# Editing a minibinder against N(4)-acetylcytidine amidohydrolase

A phenylalanine in a loop of N(4)-acetylcytidine amidohydrolase meets both the first helix and the tail of a 76-residue minibinder. Around its ring, the target offers a mixture of hydrophobic and charged side chains.

Target sequence: MLTKITFFERFEQDILSGAKTITLRNEAESHVFAGQILPVSTFEADRWFCDIKVIEVVPVLFSALTEQHAAQENMTLPELRRVIQEIYPGLEQLFQIHFCVVNTRAHPIN

Starting binder sequence: QSLEELREELIRRIKRELARAFERGRPRSEVQRIFEELKRQAQREFRERRALGIRRVGEEDEDLGSLEFEDFLPFV

Backbone model:
């Protein structure tokens, strides 16, 4: 099971604003479950910026991506396809992780 | 700075540069070449710092040689 999730820094504001509500992952990065609370960090700096709650995990084929997936990713469908193919050329089996932000304030005890 | 902290810092530098390259839409083959160059530079810096320190018995293989390009491909 994953104990954290990371995103590019450029997606941080989309996530915090609610414009991005899904992430599409390969099988290795899909081991989360509905109701799970996960810390979210930037990929570049490994900097925590929120906690999310996993709503559901749904398998989805690359060839079956829709405008709704793209809207939930806050991009156009051609953009979404292009980015996925740039990262993993030829990957067909994806996993949609649907989430919501549940905490944006770090609570360190010094 | 400990060797573990240096390793983490070098990995962060690589991640930041790769993220920038992906954002610019560079072809995957070019990003991979950038990764290999960054890895070589990071290995050189790590090796130089390690040469100034003492390695303990049983503290092994935390260098950068095992890093693979595929480990630096976060998803959307």
């Amino acid at each position: 099971m994953l104990t954290k999730i990371t995103f590019f820094e450029r997606f941080e504001q989309d996530i915090l604003s609610g414009a991005k509500t899904i992430t599409l992952r390969n099988e290795a990065e899909s081991h989360v479950f509905a109701g799970q609370i996960l810390p979210v960090s930037t990929f570049e700096a490994d900097r925590w910026f929120c906690d999310i709650k996993v709503i559901e995990v749904v398998p989805v084929l690359f060839s079956a991506l829709t405008e709704q997936h793209a809207a939930q990713e806050n991009m156009t469908l051609p953009e979404l396809r292009r980015v996925i193919q740039e990262i993993y050329p030829g990957l067909e089996q994806l996993f949609q992780i649907h989430f919501c932000v549940v905490n944006t304030r770090a609570h360190p005890i010094n | 700075q400990s060797l573990e902290e240096l390793r983490e810092e070098l990995i962060r530098r690589i991640k930041r540069e790769l993220a920038r390259a992906f954002e610019r839409g560079r072809p995957r083959s070019e990003v991979q070449r950038i990764f290999e160059e960054l890895k070589r530079q990071a290995q050189r810096e790590f090796r130089e710092r390690r040469a100034l320190g003492i390695r303990r018995v049983g503290e092994e293989d935390e260098d950068l040689g095992s890093l693979e390009f595929e480990d630096f491909l976060p998803f959307v």

All structures and binding effects here are predictions from modelled interfaces, not measurements.

That phenylalanine is target Phe8, initially touched by binder Ala19 and Phe22 in helix 1 and Pro74 in the tail. Nearby, binder Lys15 lies against target Phe43 and Glu44, and binder Arg16 forms a salt bridge with target Glu9. Each round edits the best design so far, called the template. Edited positions always belong to the binder.

## Round 1: Asp71 to Glu

Changing Asp71 to Glu is expected to leave affinity essentially unchanged. The edit lengthens an acidic side chain in the tail, but neither version makes lasting contact with the target. The starting design remains the template.

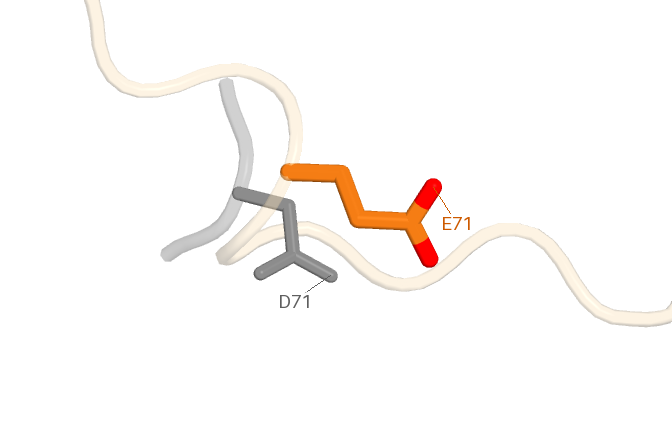
Asp71 to Glu, with the old side chain gray and the new one orange; target residues, blue in these close-ups, are too distant to appear here. Each close-up shows one of several predicted models, with close polar atoms joined by dashes; the description keeps to bonds found in a majority of the models.

## Round 2: Glu23 to Trp

Replacing Glu23 with Trp in helix 1 is predicted to boost binding. The glutamate rests only against target Arg10, whereas the indole also reaches target Phe8, Phe11, Met75 and Val83. Next door, binder Phe22 gains contacts with target Val83, Glu86 and Ile87. The broad ring probably covers hydrophobic surface that a carboxylate suits poorly. Trp23 joins the template.

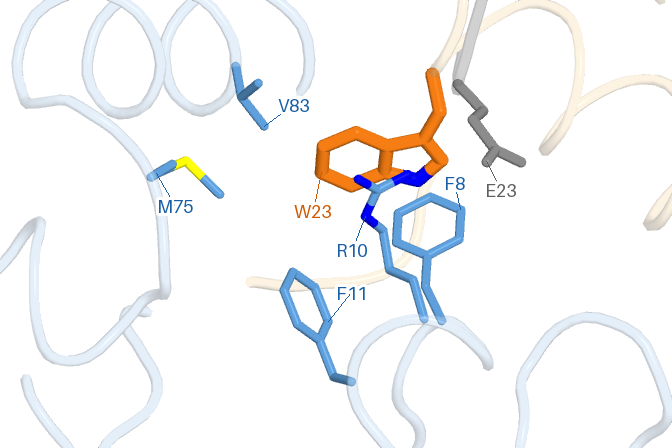
Glu23 to Trp, among target Phe8, Arg10, Phe11, Met75 and Val83.

## Round 3: Arg12 to Asn and Ala19 to His

Together, Arg12 to Asn and Ala19 to His are computed to be strongly unfavorable. In the template's first helix, Arg12 grazes target Glu44 and Ala45, while Ala19 sits against target Phe8 and Glu44. The variant cannot be placed reliably, so its contacts are unknown. Histidine may crowd the space alanine occupies, but either edit could be responsible. Neither is kept.

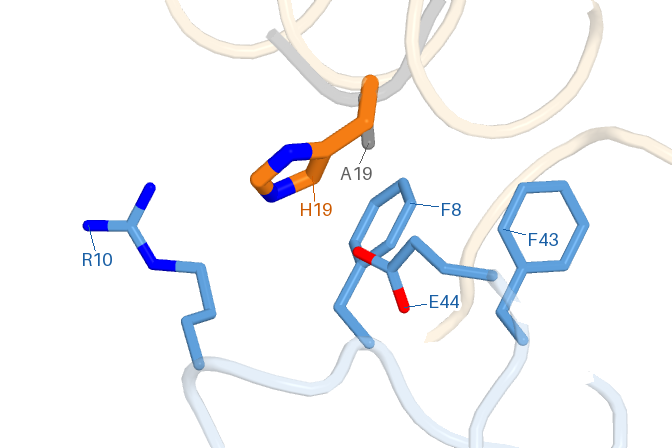
Ala19 to His, with target Phe8, Arg10, Phe43 and Glu44.

## Round 4: Ala19 to Ser

Ala19 to Ser is expected to enhance affinity. Serine preserves the contacts with target Phe8 and Glu44 and adds a hydrogen bond to that glutamate. The bond may help in this template, although such bonds compete with water and their net value can be small. Ser19 is carried forward.

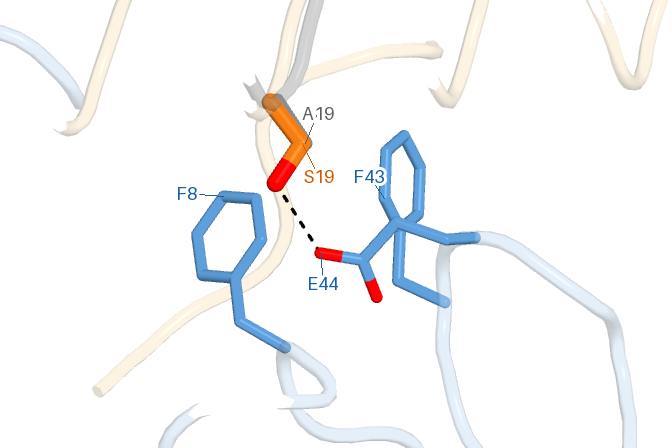
Ala19 to Ser, beside target Phe8, Phe43 and Glu44.

## Round 5: Lys15 to Tyr and Asp71 to Met

Combining Lys15 to Tyr with Asp71 to Met is predicted to diminish binding sharply. Tyrosine retains lysine's contact with target Phe43 but loses Glu44, while binder position 71 only skims Phe43 before and after. Binder Val76 gains target Val83, but binder Arg28 loses its hydrogen bond to the backbone of target Glu86. Removing a positive charge beside Glu44 may contribute, though the edits are not separated. Both are discarded.

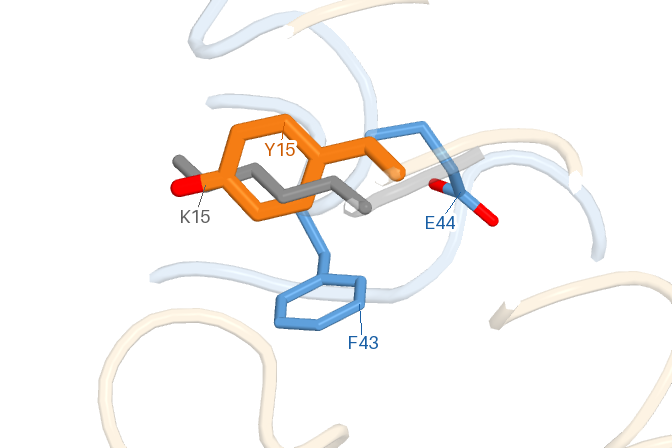
Lys15 to Tyr, beside target Phe43 and Glu44.

## Round 6: Phe75 to Tyr and Val76 to Glu

The tail edits Phe75 to Tyr and Val76 to Glu are expected to reduce affinity greatly. In the template, Phe75 lies against target Arg25, Glu29 and Tyr88. Binder Val76 touches target Phe11 and Glu73, and its backbone hydrogen-bonds to target Lys20. No dependable arrangement emerges for the variant. An added acid near Glu73 could be repelled, but the tyrosine hydroxyl might also interfere. The template stands.

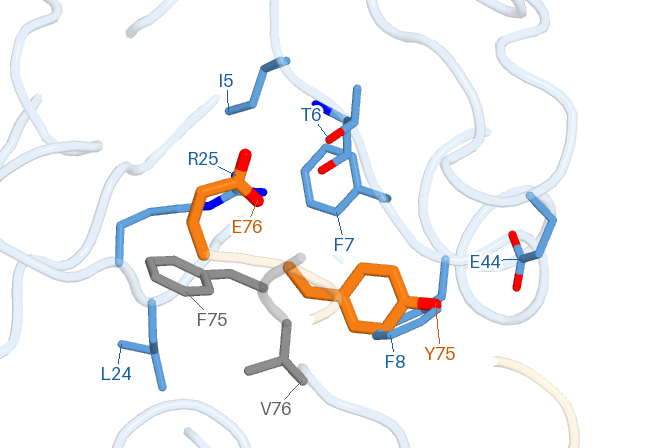
Phe75 to Tyr and Val76 to Glu, overlaid on the template's pose, with target residues including Thr6, Phe8, Arg25 and Glu44.

## Round 7: Lys15 to Ile and Arg26 to Asp

Lys15 to Ile with Arg26 to Asp is computed to be highly unfavorable. Isoleucine still meets target Phe43 and Glu44. In the loop after helix 1, aspartate gives up arginine's faint contacts with target Arg82 and Glu86. Binder Trp23 loses target Met75 and binder Phe72 loses target Phe43, although binder Val76 gains target Val83. Each edit removes positive charge near a target glutamate, a plausible shared cost. Neither is retained.

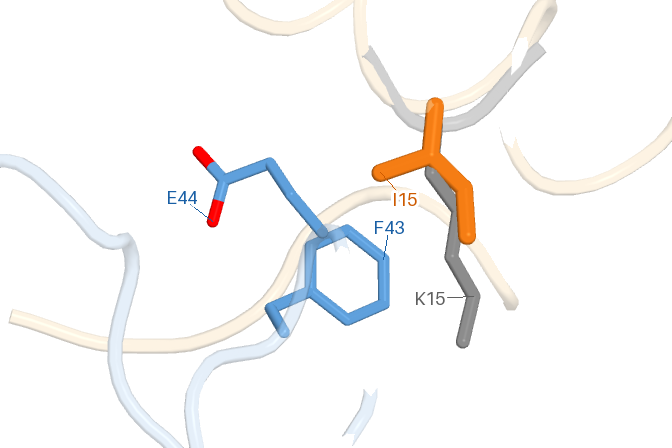
Lys15 to Ile, with target Phe43 and Glu44.

## Round 8: Lys15 to Arg and Phe22 to His

Predicted binding diminishes steeply with Lys15 to Arg and Phe22 to His. The template's Lys15 contacts target Phe43 and Glu44, and its Phe22 nestles among target Phe8, Val83, Glu86 and Ile87. The variant's placement is too uncertain for comparison. A polar imidazole may suit this largely hydrophobic patch poorly, though the bulkier arginine could matter too. The template is unchanged.

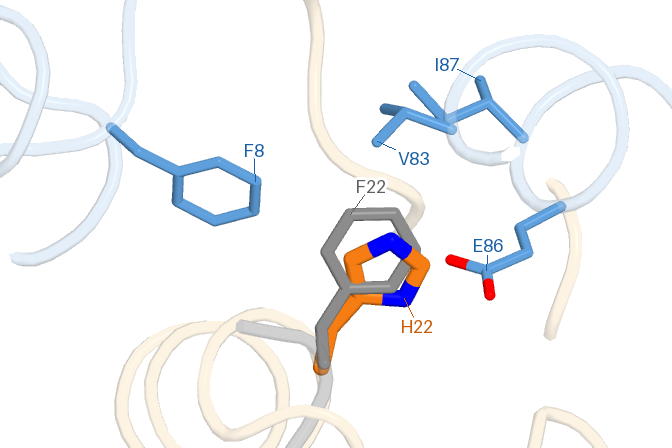
Phe22 to His, among target Phe8, Val83, Glu86 and Ile87.

## Round 9: Gln41 to Glu and Pro74 to Gly

Gln41 to Glu and Pro74 to Gly are together predicted to boost binding. Position 41, in helix 2, has no persistent target contact in either form. Proline rests on target Phe8 and Phe43, whereas glycine merely brushes these and Ile87. However, binder Phe75 now meets target Thr6 and Phe43 and forms a backbone-to-backbone hydrogen bond with Phe8.

Glycine's flexibility plausibly lets the tail settle, outweighing the contacts lost between binder Trp23 and target Met75 and between binder Phe72 and target Phe43. This round alone cannot assign the credit. Both edits enter the template.

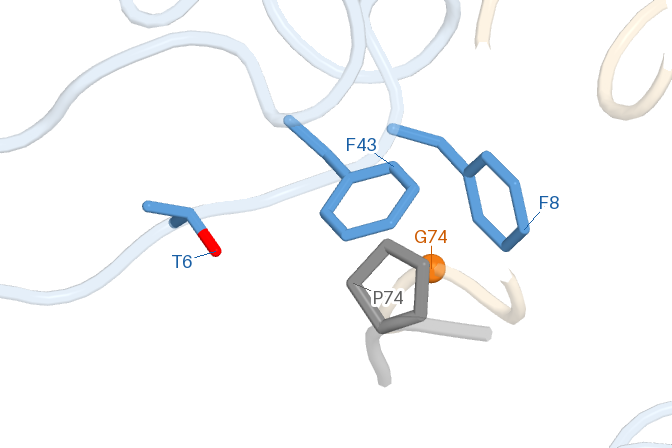
Pro74 to Gly, near target Thr6, Phe8 and Phe43.

## Round 10: Trp23 to Phe

Exchanging Trp23 for Phe is expected to reduce affinity. Both rings touch target Phe8, Arg10, Phe11 and Val83, but the smaller one probably covers them less fully. Contacts also shift along helix 1: binder Ser19 stops resting against target Glu44, binder Arg16 starts to, and binder Lys15 gains a hydrogen bond to the backbone of target Phe43. Trp23 stays.

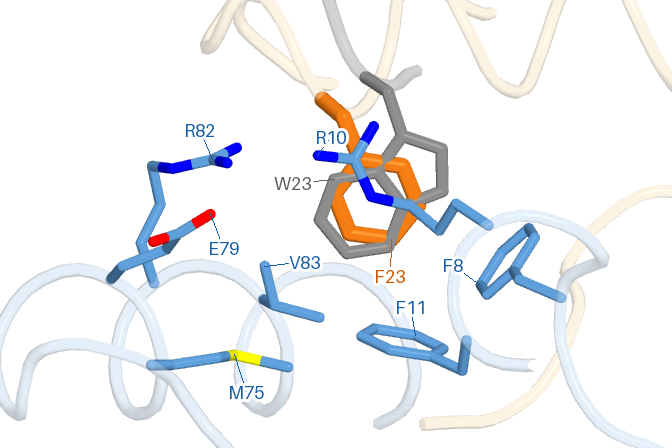
Trp23 to Phe, with target residues including Phe8, Arg10, Phe11 and Val83.

## Round 11: Val31 to Leu and Gln43 to Asn

In helix 2, Val31 to Leu with Gln43 to Asn is computed to be favorable. Leucine just reaches target Glu86, where valine has no lasting contact, and binder position 43 stays off the interface. Binder Trp23 regains target Met75, while binder Val76 trades Met75 for target Phe8. Subtle repacking is possible, but the edited residues' own contacts explain little. Both edits are carried forward.

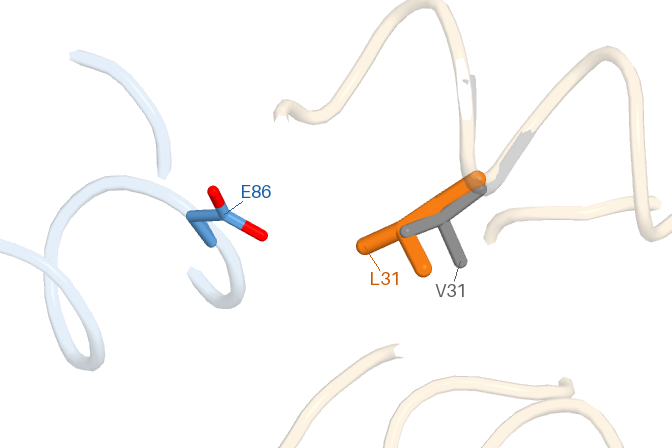
Val31 to Leu, near target Glu86.

## Round 12: Gly74 to Pro

Returning Gly74 to Pro is predicted to diminish binding. Proline leans more firmly on target Phe8, and binder Arg28 gains a hydrogen bond to the backbone of target Ile87. Yet binder Phe75 loses target Thr6 and Phe43, along with its backbone bond to Phe8. This isolated reversal suggests that glycine helps by letting its neighbor fit. The template keeps Gly74.

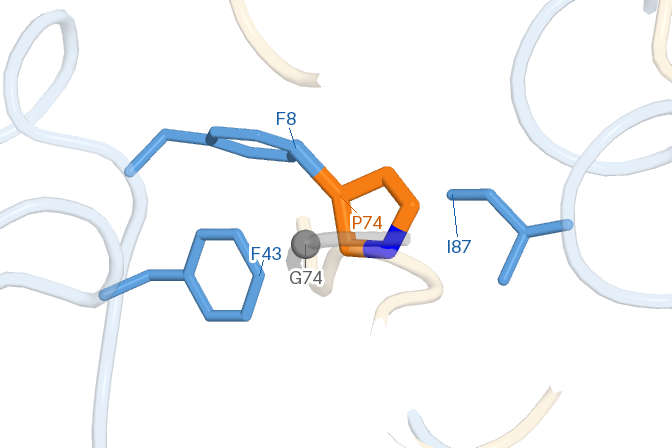
Gly74 to Pro, with target Phe8, Phe43 and Ile87.

## Round 13: Lys15 to Ser and Val76 to Met

Pairing Lys15 to Ser with Val76 to Met is expected to reduce affinity. Serine keeps target Glu44 but loses Phe43. Methionine preserves the contacts with target Phe11, Glu73 and Lys20, gives up Phe8, and extends to target Met75, Leu80, Val83 and Ile87. That wider reach may fail to offset the missing lysine, or may carry its own cost. Neither edit is adopted.

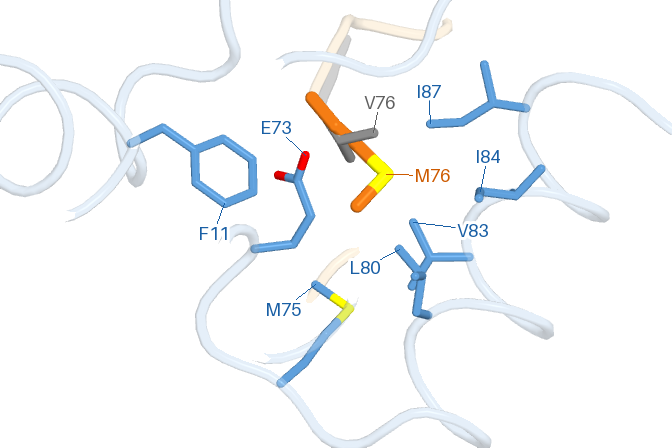
Val76 to Met, with target residues including Phe11, Glu73, Met75, Leu80, Val83 and Ile87.

## Round 14: Ser19 to Ala

Reverting Ser19 to Ala is computed to be roughly neutral. Alanine still fits against target Phe8 and Glu44 without the hydrogen bond. Serine's advantage in round 4 therefore seems to depend on the surrounding design, and small size may be the more general requirement. Ser19 remains in the template.

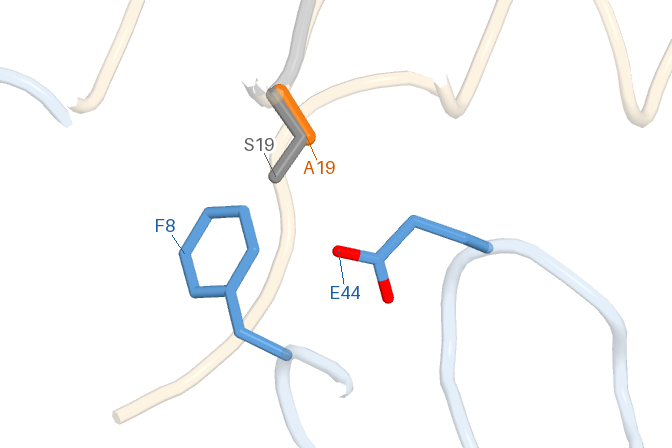
Ser19 to Ala, beside target Phe8 and Glu44.

## Round 15: Trp23 to Phe

On the current template, Trp23 to Phe is computed to be unfavorable. Phenylalanine retains target Phe8, Arg10, Phe11 and Val83 but misses Met75. Packing is also lost between binder Ser19 and target Glu44, and between binder Phe75 and target Phe43. As in round 10, the larger indole appears to fill the site better, and it is kept.

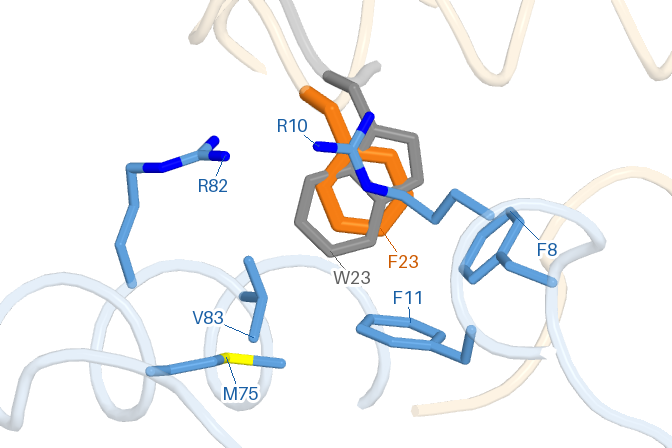
Trp23 to Phe, among target Phe8, Arg10, Phe11, Met75, Arg82 and Val83.

## Round 16: Arg40 to Glu

Arg40 to Glu leaves predicted binding about the same. Neither residue at this helix 2 position engages the target consistently, which probably explains why even a charge reversal is tolerated. The template retains Arg40.

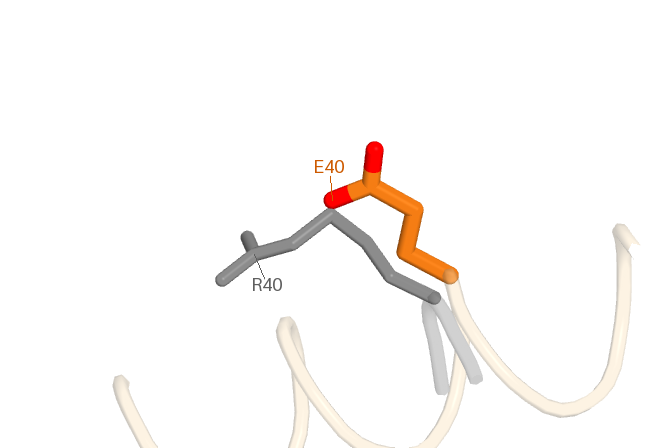
Arg40 to Glu, with no target residue near enough to be drawn.

## Round 17: Pro27 to Asn

Little change in affinity is expected from Pro27 to Asn. Either residue, in the loop between the helices, only grazes target Glu86. Binder Val76 loses its contact with target Phe8, apparently at little cost. Pro27 stays.

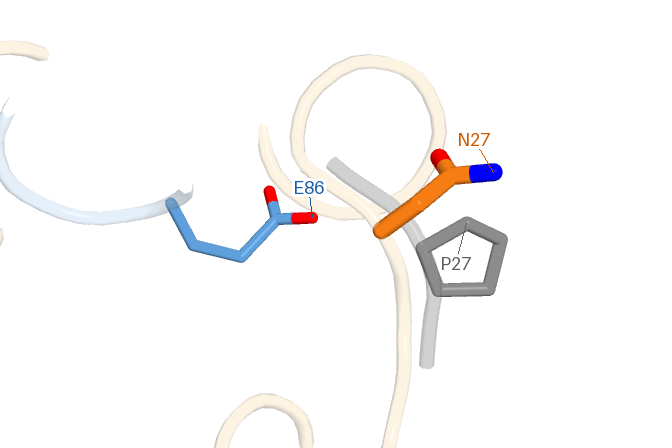
Pro27 to Asn, near target Glu86.

## Round 18: Arg26 to His and Gly74 to Gln

Arg26 to His together with Gly74 to Gln is predicted to diminish binding. Histidine loses arginine's light touch on target Glu86, and glutamine brushes target Phe8 and Ile87 but no longer Phe43. Binder Phe72 picks up Phe43, but target Phe8 loses both its backbone bond with binder Phe75 and its contact with binder Val76. The broken bond echoes round 12, although the histidine may contribute too. Both edits are dropped.

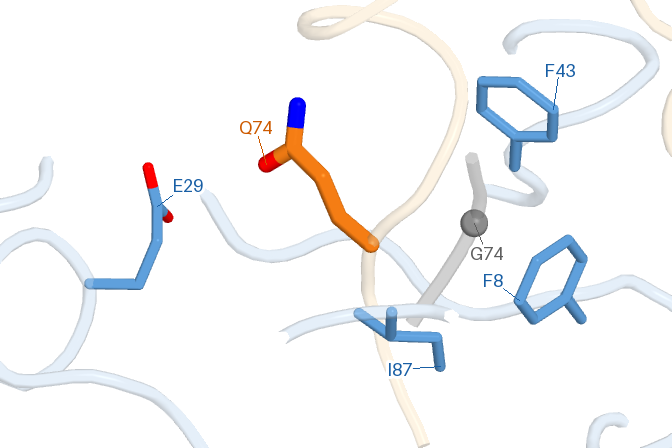
Gly74 to Gln, with target Phe8, Glu29, Phe43 and Ile87.

## Round 19: Arg16 to Gln and Gly74 to Asn

Arg16 to Gln with Gly74 to Asn is expected to reduce affinity greatly. Glutamine stays against target Glu44 but forfeits the salt bridge to target Glu9. Asparagine sits more closely on target Phe8 and Phe43 than glycine does, yet binder Phe75 again loses its backbone bond to Phe8. Binder Val76 also leaves Phe8, while its backbone gains a hydrogen bond to target Thr23. The lost salt bridge and altered tail may both contribute. The template stands.

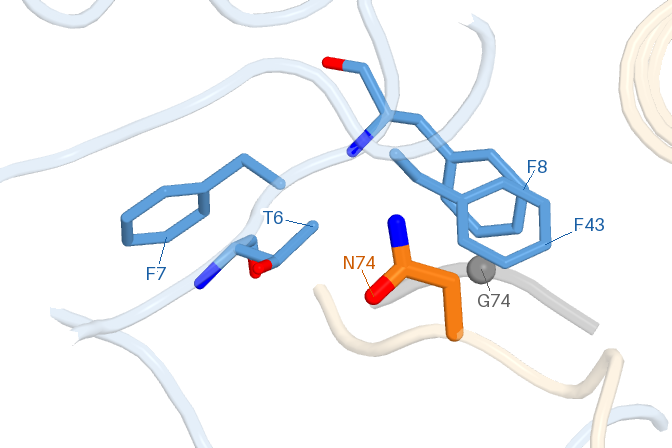
Gly74 to Asn, beside target Thr6, Phe7, Phe8 and Phe43.

## The resulting design

The best design is the template from round 11, carrying Ala19 to Ser, Glu23 to Trp, Val31 to Leu, Gln41 to Glu, Gln43 to Asn and Pro74 to Gly. Its interface is modelled with confidence, and the edits together are predicted to boost binding greatly over the start.

Final binder sequence: QSLEELREELIRRIKRELSRAFWRGRPRSELQRIFEELKREANREFRERRALGIRRVGEEDEDLGSLEFEDFLGFV

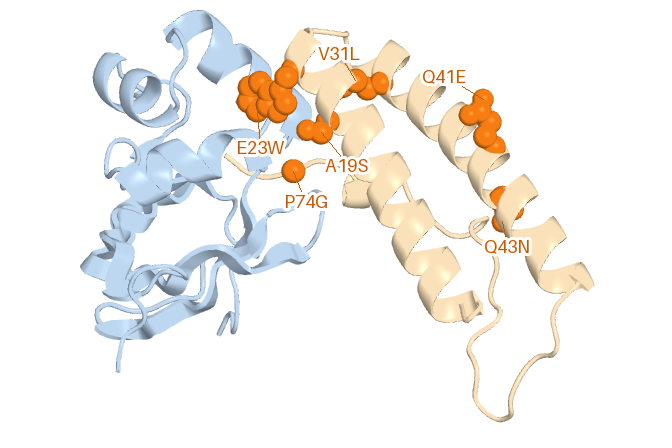
The whole final complex, with the target pale blue, the binder pale orange and side chains that differ from the start as orange spheres.

## What this target wants from a binder

The predictions favor large aromatic side chains on helix 1 around target Phe8. Binder Trp23 spans target Phe8, Arg10, Phe11, Met75 and Val83, and is preferred to both glutamate and phenylalanine. Binder Phe22 extends this cover toward target Ile87. Position 19 suits a small residue, either serine or alanine.

Long, positively charged side chains border that patch. Binder Lys15 lies against target Phe43 and Glu44, binder Arg16 pairs with target Glu9, and binder Arg28 hydrogen-bonds to the backbone of target Glu86. Every replacement of Lys15 or Arg16 is computed to be unfavorable, though each comes with another edit.

In the tail, the models favor Gly74, apparently because it lets the backbone of binder Phe75 bond to target Phe8, a bond absent with proline, glutamine or asparagine. Hydrophobic Phe75 and Val76 complete the binder's interface, while single edits at positions 27, 40 and 71 make little difference.

The predictions argue most directly against shrinking Trp23 or stiffening position 74 with proline. On the weaker evidence of paired edits, they also discourage bulk at position 19, more polar residues at 22, 75 and 76, and removing positive charge beside the target's glutamates.